# Fitting a nanobody to a putative pyridoxamine 5'-phosphate oxidase domain

How can a binder cover an oily surface without burying the neighboring polar groups unpaired? That is the problem at this site on a Pseudomonadota protein containing a putative pyridoxamine 5'-phosphate oxidase domain, where aromatic and aliphatic side chains mingle with histidines, an aspartate and a glutamine. Every structure and binding effect described here is a computational prediction, not a measurement.

Target sequence: MISDQVYNVLTNGVGHIGCASSSLKPFHADALGICCDQARGTIVCCLNKETNKLFIENLEIGSRVSLFVGVISHEAYNLKGAVTDLRDVTNDEIQVCDDLRNKMYSFYDELGIPKNLADRYWLKPTDLAVVFSVDKVFVQTPGPDAGKEI

Starting nanobody: QLQLVESGGGLVQAGGSLRLSCTASGFALVMGWFRQGPGKEREFVASIGYDGGTIYYADSVKGRFTISRDNAKNTLYLQMNSLKSEDTAVYYCAADLFGPIALARLEFAYDYWGKGTRVTVSS

Modelled complex:
Amino acid sequence: MISDQVYNVLTNGVGHIGCASSSLKPFHADALGICCDQARGTIVCCLNKETNKLFIENLEIGSRVSLFVGVISHEAYNLKGAVTDLRDVTNDEIQVCDDLRNKMYSFYDELGIPKNLADRYWLKPTDLAVVFSVDKVFVQTPGPDAGKEI
Amino acid sequence: QLQLVESGGGLVQAGGSLRLSCTASGFALVMGWFRQGPGKEREFVASIGYDGGTIYYADSVKGRFTISRDNAKNTLYLQMNSLKSEDTAVYYCAADLFGPIALARLEFAYDYWGKGTRVTVSS
Repeated sequence: MISDQVYNVLTNGVGHIGCASSSLKPFHADALGICCDQARGTIVCCLNKETNKLFIENLEIGSRVSLFVGVISHEAYNLKGAVTDLRDVTNDEIQVCDDLRNKMYSFYDELGIPKNLADRYWLKPTDLAVVFSVDKVFVQTPGPDAGKEI
Repeated sequence: QLQLVESGGGLVQAGGSLRLSCTASGFALVMGWFRQGPGKEREFVASIGYDGGTIYYADSVKGRFTISRDNAKNTLYLQMNSLKSEDTAVYYCAADLFGPIALARLEFAYDYWGKGTRVTVSS
């Protein structure tokens, strides 16, 4: 279901997940980490509840979501699907988010970005899992293939 | 909080040039320019990554506009040449402290925005 190229971006990238309410207004949340069952095409998007309250209030089982995920250097995808579960994160999922944060902090340190600025994004409890089943994947990487379904 | 202040907007005749500047109060991993023309949705113009070499342009400005940044001064630039009346807009500086450059054409990826500077291109 999910290709190795997309899987690599999901596990090493930074994501933003969006939904539209019944009024068609968009809501978005920053992902603290993403887990993927590649064979089943299931995505777990891990969030902090407190900082994403508006997004969560407009989300329910069956909601259509779009996950935009990309690695810092270039490659990005848009994964769309329907929410199948809203639940507390597992310890393994928390570890995925911690590993991503550590990788990103190492990268920011190389660039001279002060840790206190990075903390604003990353230093949040990981507490909610938004689980969705992927039914479409689009290229978000800028270039001639941008917007192409794969 | 990161603050962004644009300058350099003004009235210019078609075919002319302007250089916009955006001074940031601190470092940002990705910076970009957006614009909103009369009666239009805000649209992406250009973005530039931390290394100054990863750059994306909207098709409508490619070849005419040049984005650049000076990381020592935390300043973003947009050199606009061969200006057309359809370039008339309020130009907004935007910054994303943490995210990937590949998402930088997407408005919702940016956390910080300037108040904008108006560019008017007369016939």

Numbering runs sequentially along each chain and follows no antibody scheme. Each variant is made from, and compared with, the incumbent, meaning the best design so far.

## F108M

Binder F108, in the third binding loop (CDR3), rests against target strand residues H16, H28 and F68. What happens with methionine there?

The variant is less likely to bind, by the model, and has no reliable placement on the target. A flexible chain may be a poor substitute for a flat ring among these aromatic neighbors.

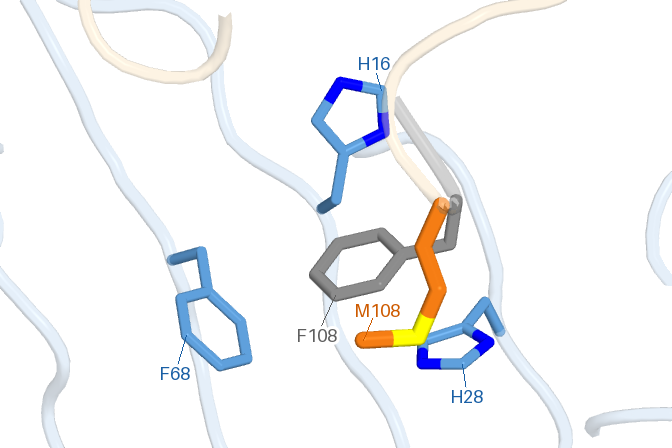
F108M is overlaid on the earlier pose, with the old side chain gray, the new one orange, and target H16, H28 and F68 blue. The close-ups each come from a single predicted structure, whose polar contacts are dashed; only those that persist from model to model count as bonds in the text.

## Y50M/Y56S/R105V/L106F

In the binder's CDR2 region, Y50 touches target F107 and L111, while Y56 meets target P142 and hydrogen-bonds to H74. In CDR3, R105 grazes target Q140, P142 and A146, and L106 contacts target F68. How does replacing all four fare?

The model rates binding less likely and finds no dependable pose. Losing two tyrosine rings could matter, but no single mutation can be blamed.

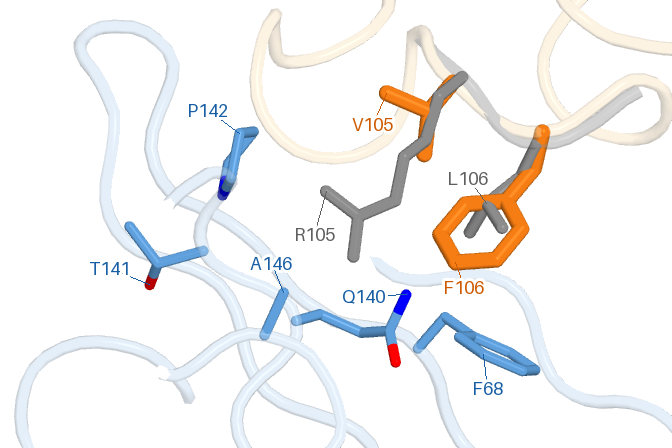
L106F and R105V are overlaid on the earlier pose near target F68, Q140 and P142.

## F108G

What if binder position 108 loses its side chain altogether, beside target H16, H28 and F68?

By the model, this variant is less likely to bind, and its placement is uncertain. Glycine probably leaves the patch uncovered and may loosen the loop.

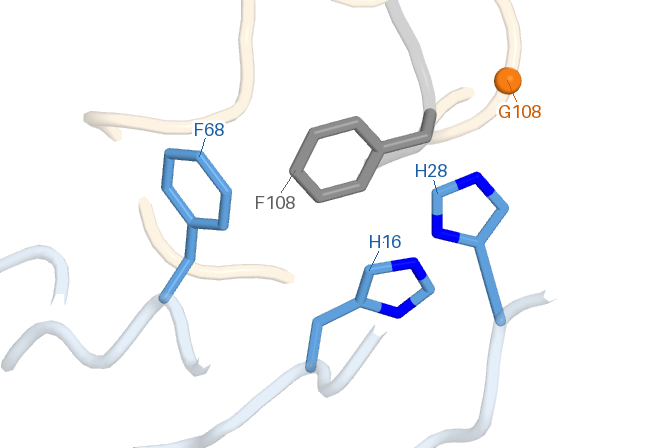
F108G is shown with target H16, H28 and F68.

## L29M

Binder L29, in CDR1, lies against target F107 and I113. How does methionine compare?

Binding becomes less likely in the model, with no trustworthy pose, so the starting design remains the incumbent. Both residues are hydrophobic, which suggests that leucine's branched shape matters.

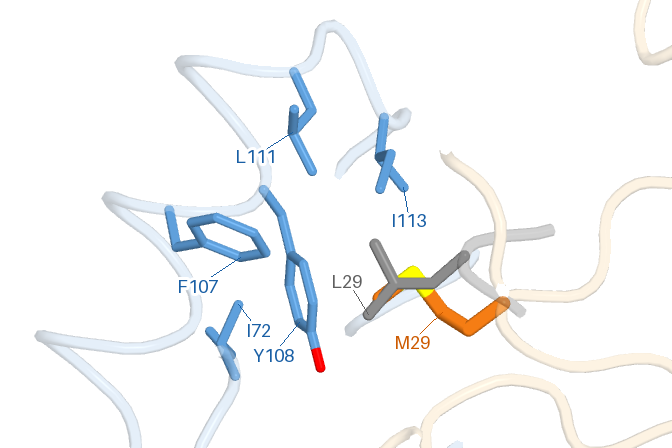
L29M appears near target F107, L111 and I113.

## F98L

Binder F98, in CDR3, nestles among target helix residues Y108, L117, A118 and Y121, and its backbone hydrogen-bonds to that Y108. What does leucine do here?

The model finds this variant more likely to bind, and it becomes the incumbent. L98 keeps the hydrogen bond and its neighbors except target L117. Binder I101 gains target H74, while binder L29 loses target F107. Leucine apparently suffices for this hydrophobic patch, though the contacts do not clearly explain the gain.

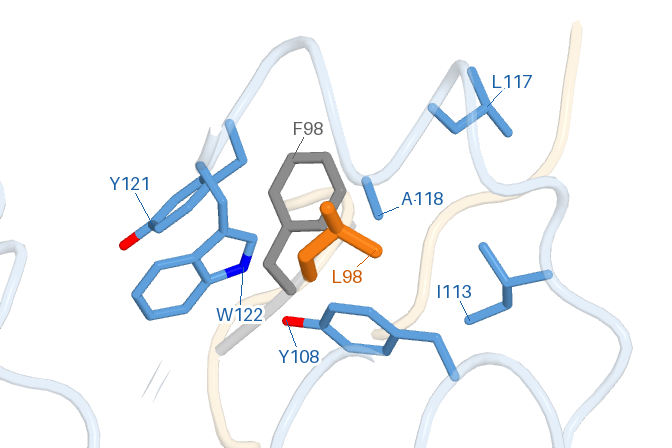
F98L is shown among target Y108, L117, A118 and Y121.

## D96R/L98F/P100S/A109L

In the binder's CDR3, D96 has no stable target contact, L98 touches target Y108, A118 and Y121, P100 meets target V14 and G70, and A109 brushes target H16. What follows from changing them together?

The result is more likely to bind, by the model, and all four mutations carry forward. The restored F98 adds target I113 and L117 but lacks the backbone hydrogen bond. S100 hydrogen-bonds to the backbone of target G70 and V71, L109 leans on target H16, and R96 has no steady partner.

Elsewhere, binder F27 gains target L117, Y50 trades target F107 for I113, and I101 leaves target H74. New polar bonds and wider packing may both help, but their contributions cannot be separated.

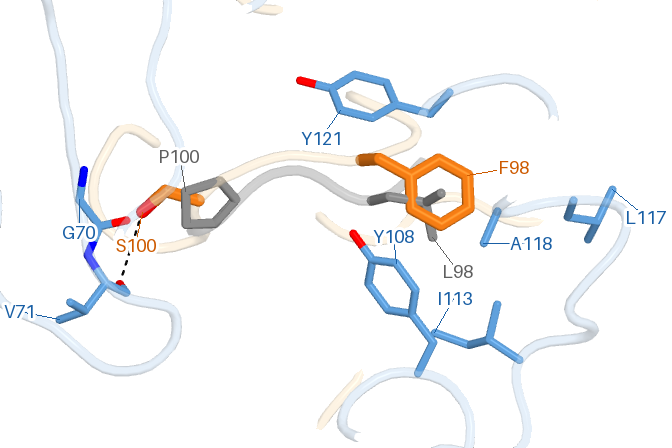
L98F and P100S appear with target G70, V71, Y108, I113 and L117.

## R105Y

Binder R105 now only skims P142 in a target loop. What changes with tyrosine?

This variant takes over as incumbent, being more likely to bind in the model. Y105 lies against target Q140 and P142 and hydrogen-bonds to both the backbone and side chain of Q140. A ring bearing a hydroxyl plausibly suits this partly polar loop. Binder S100 gives up target G70 for V14, while binder D51 and A102 gain target L111 and G70, respectively.

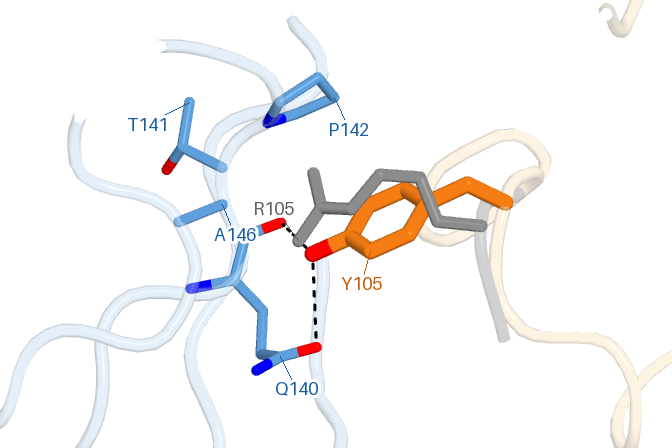
R105Y is shown beside target Q140, T141, P142 and A146.

## Y50F/G99D/S100G/L103M

Binder Y50 contacts target I113, G99 grazes target V14, Y108 and Y121, and S100 touches target V14. Binder L103 sits against target F68, V69, A76 and Q140. How does this combination fare?

It is far less likely to bind, according to the model, and no reliable pose emerges. Placing aspartate's charge near hydrophobic residues is one possible cause, although the other mutations may contribute.

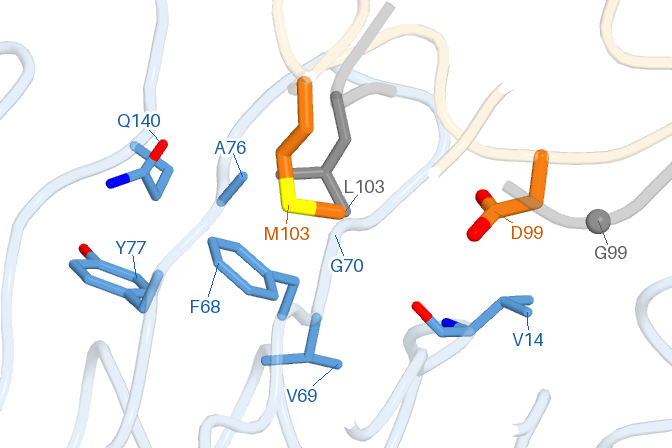
L103M and G99D appear near target V14, F68, V69, A76 and Q140.

## G99Y

Binder G99 has only glancing contact with target V14, Y108 and Y121. What does adding an aromatic side chain do?

The modelled likelihood of binding falls sharply, leaving no convincing placement. Together with the variant containing G99D, this suggests that space is tight or that the loop needs a backbone conformation favored by glycine.

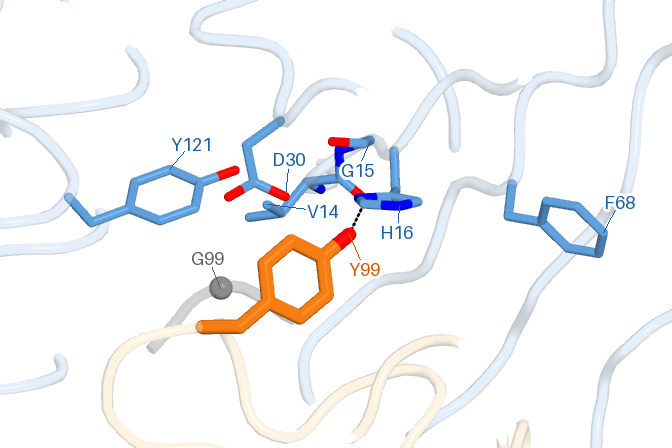
G99Y is shown near target V14, H16, D30 and Y121.

## S100R

Binder S100 rests against target V14. How does long, positively charged arginine compare?

The model makes this variant far less likely to bind and cannot place it with confidence. Arginine may be too bulky for a position where serine and proline both fit.

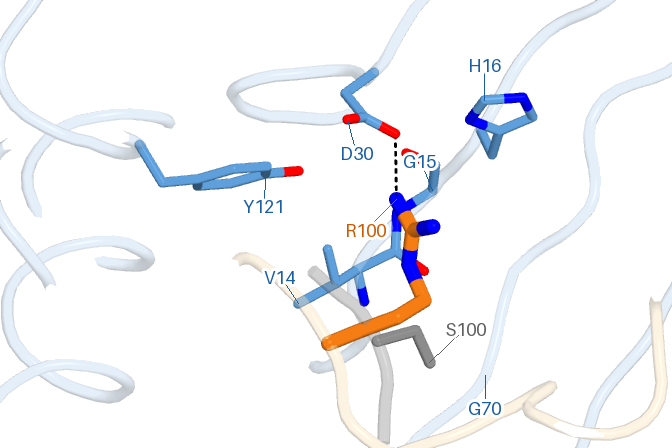
S100R appears with target V14, H16, D30 and G70.

## F98L/S100P/Y105Q/L106E

Binder F98 covers target Y108, I113, L117, A118 and Y121, and S100 touches target V14. Binder Y105 engages target Q140 and P142, and L106 meets target F68. What happens when all four change?

Binding is less likely, by the model. The pose shifts, L98 loses target I113 and L117, and P100 contacts target V14, G15 and H16. Neither Q105 nor E106 holds a steady contact. Those losses may explain the result, but F98L's earlier success cautions against blaming every mutation in a group.

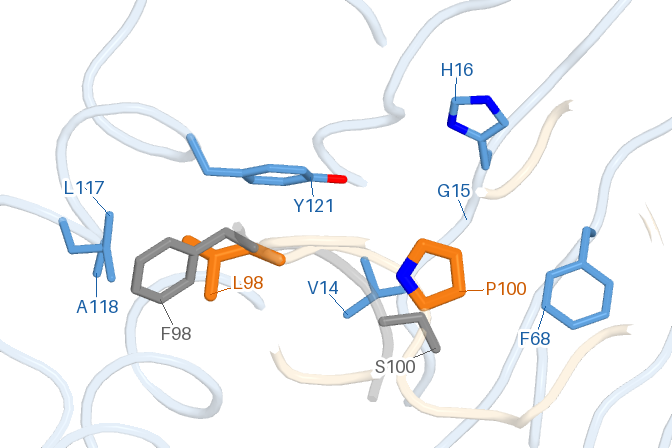
F98L and S100P are shown with target V14, G15, H16, A118 and Y121.

## Y50R

Binder Y50 leans on target I113. What is the effect of arginine here?

By the model, the variant is far less likely to bind. R50 still touches target I113, but binder F98 loses target Y108 and I113 while gaining R120, and binder Y105 loses its packing against target Q140. A charge beside this oily patch may unsettle contacts well beyond the mutation.

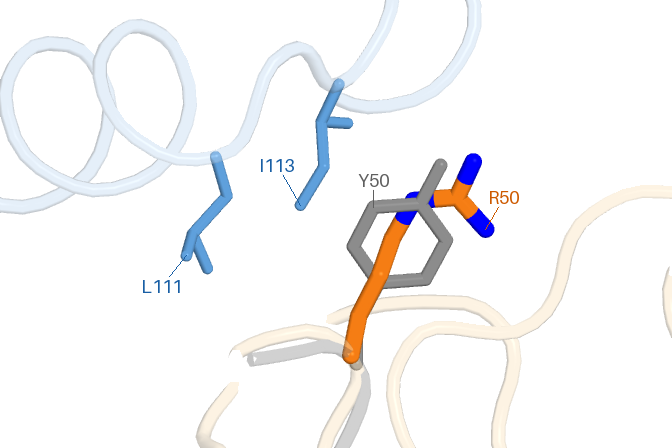
Y50R appears beside target L111 and I113.

## Y105E

Binder Y105 lies along target Q140 and P142, hydrogen-bonding to the glutamine. How does glutamate fare in its place?

Binding becomes far less likely in the model. The pose moves, and E105 finds no lasting partner. Glutamate can accept hydrogen bonds but offers neither a ring nor a hydroxyl donor, a pairing this loop seems to prefer.

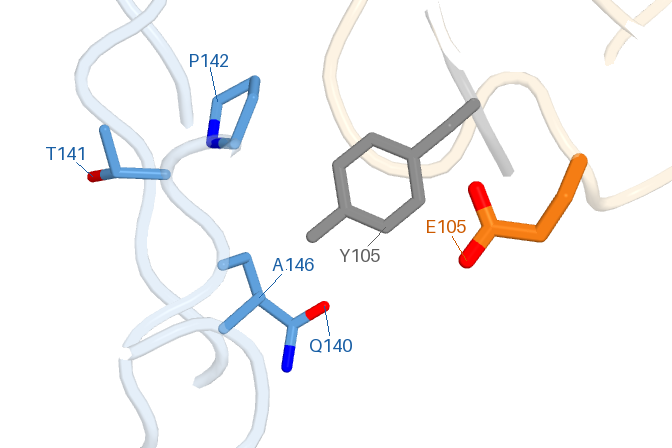
Y105E is shown with target Q140, T141, P142 and A146.

## F108G alongside Y105 and L109

Binder F108 still touches target H16, H28 and F68, but its own loop has changed. What does glycine do in this setting?

The model again judges it less likely to bind. This time there is a pose, in which G108 merely brushes target H16 and H28. Binder A102 and L103 gain target V71 and G70, respectively, but L103 loses target A76 and Y105 its packing against target Q140. All the substitutions at 108 point toward a preference for the ring.

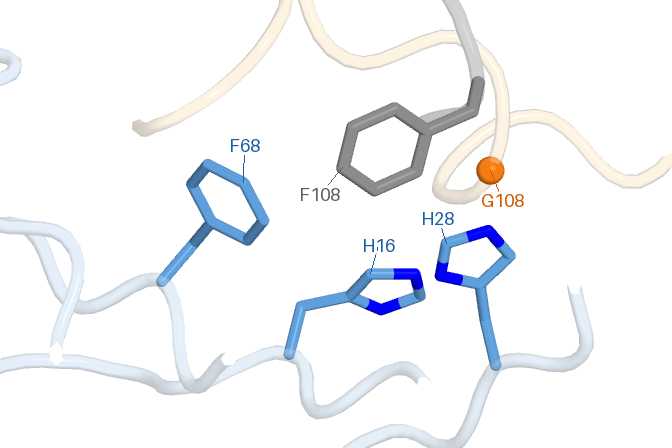
F108G appears near target H16, H28 and F68.

## F98L/L103A/Y105G/L106Y

Binder F98 occupies the target's helical patch, L103 contacts target F68, V69, A76 and Q140, Y105 engages target Q140 and P142, and L106 touches target F68. What comes of shrinking the first three and enlarging the fourth?

This design is less likely to bind, in the model's estimate. L98 keeps the same neighbors, but A103 only grazes target F68 and G105 has no stable contact. Y106 hydrogen-bonds to target N78 and Q140, while it and binder F108 lose target F68. New hydrogen bonds, including others to target H16 and H74, apparently fail to offset the lost packing.

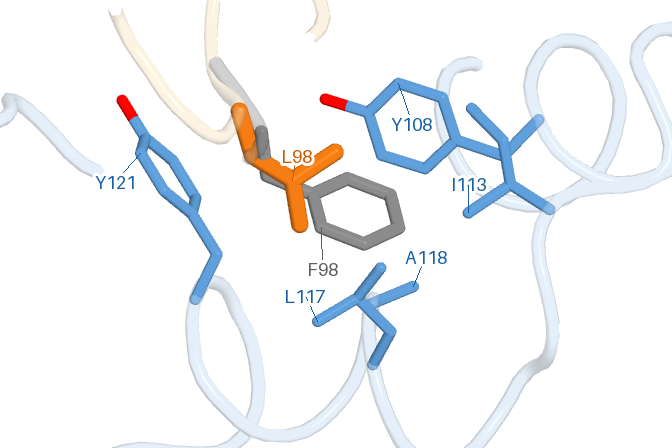
F98L is shown among target Y108, I113, L117, A118 and Y121.

## A104G

Binder A104 sits between L103 and Y105 without steadily touching the target. What does removing its methyl group do?

The variant is more likely to bind, by the model, and replaces the incumbent. G104 has no steady contact either. The backbone of binder I55 gains a hydrogen bond to target H74 and A102 gains target V71, while F98 loses target I113 and L103 loses target A76. Glycine may let the loop settle more comfortably, but the contacts give no direct explanation.

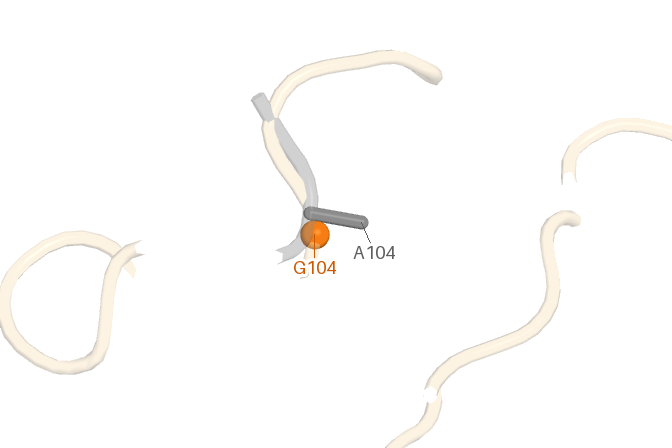
A104G is shown with no target residue close enough to draw.

## What this target wants from a binder

The best design carries D96R/P100S/A104G/R105Y/A109L. By the model, it is far more likely to bind than the start, and its interface is confidently predicted.

Final sequence: QLQLVESGGGLVQAGGSLRLSCTASGFALVMGWFRQGPGKEREFVASIGYDGGTIYYADSVKGRFTISRDNAKNTLYLQMNSLKSEDTAVYYCAARLFGSIALGYLEFLYDYWGKGTRVTVSS

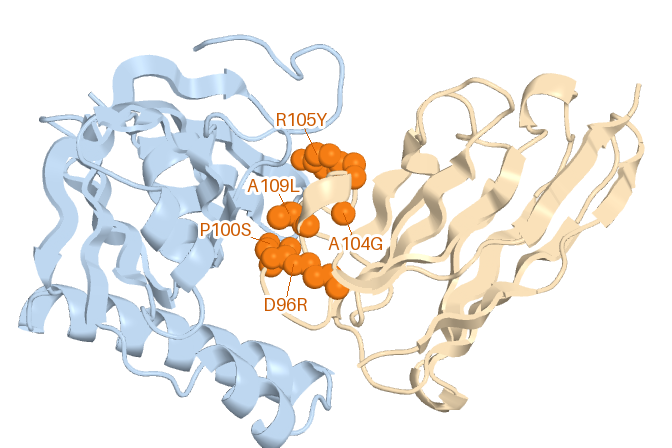
The whole final complex shows the target in pale blue, the binder in pale orange, and side chains that differ from the start as orange spheres.

The predictions favor hydrophobic cover over two target regions. Around the helices, binder F98 meets target Y108, L117, A118 and Y121, with binder F27, Y50, D51 and I101 covering nearby residues; leucine can also serve at 98. On the strands, binder L103, L106 and F108 gather around target F68, while binder L109 covers target H16.

For the polar groups, they favor binder Y105 against target Q140 and P142, with a hydrogen bond to the Q140 backbone. The backbones of binder I55 and S100 pair with target H74 and H16, respectively, and binder Y56 rests on target H74 and P142.

Within the binder, they favor glycine at 99 and 104, a compact residue at 100, and leucine over methionine at 29. They argue against bulk at 99, arginine at 50 or 100, glutamate at 105, and removing the ring at 108.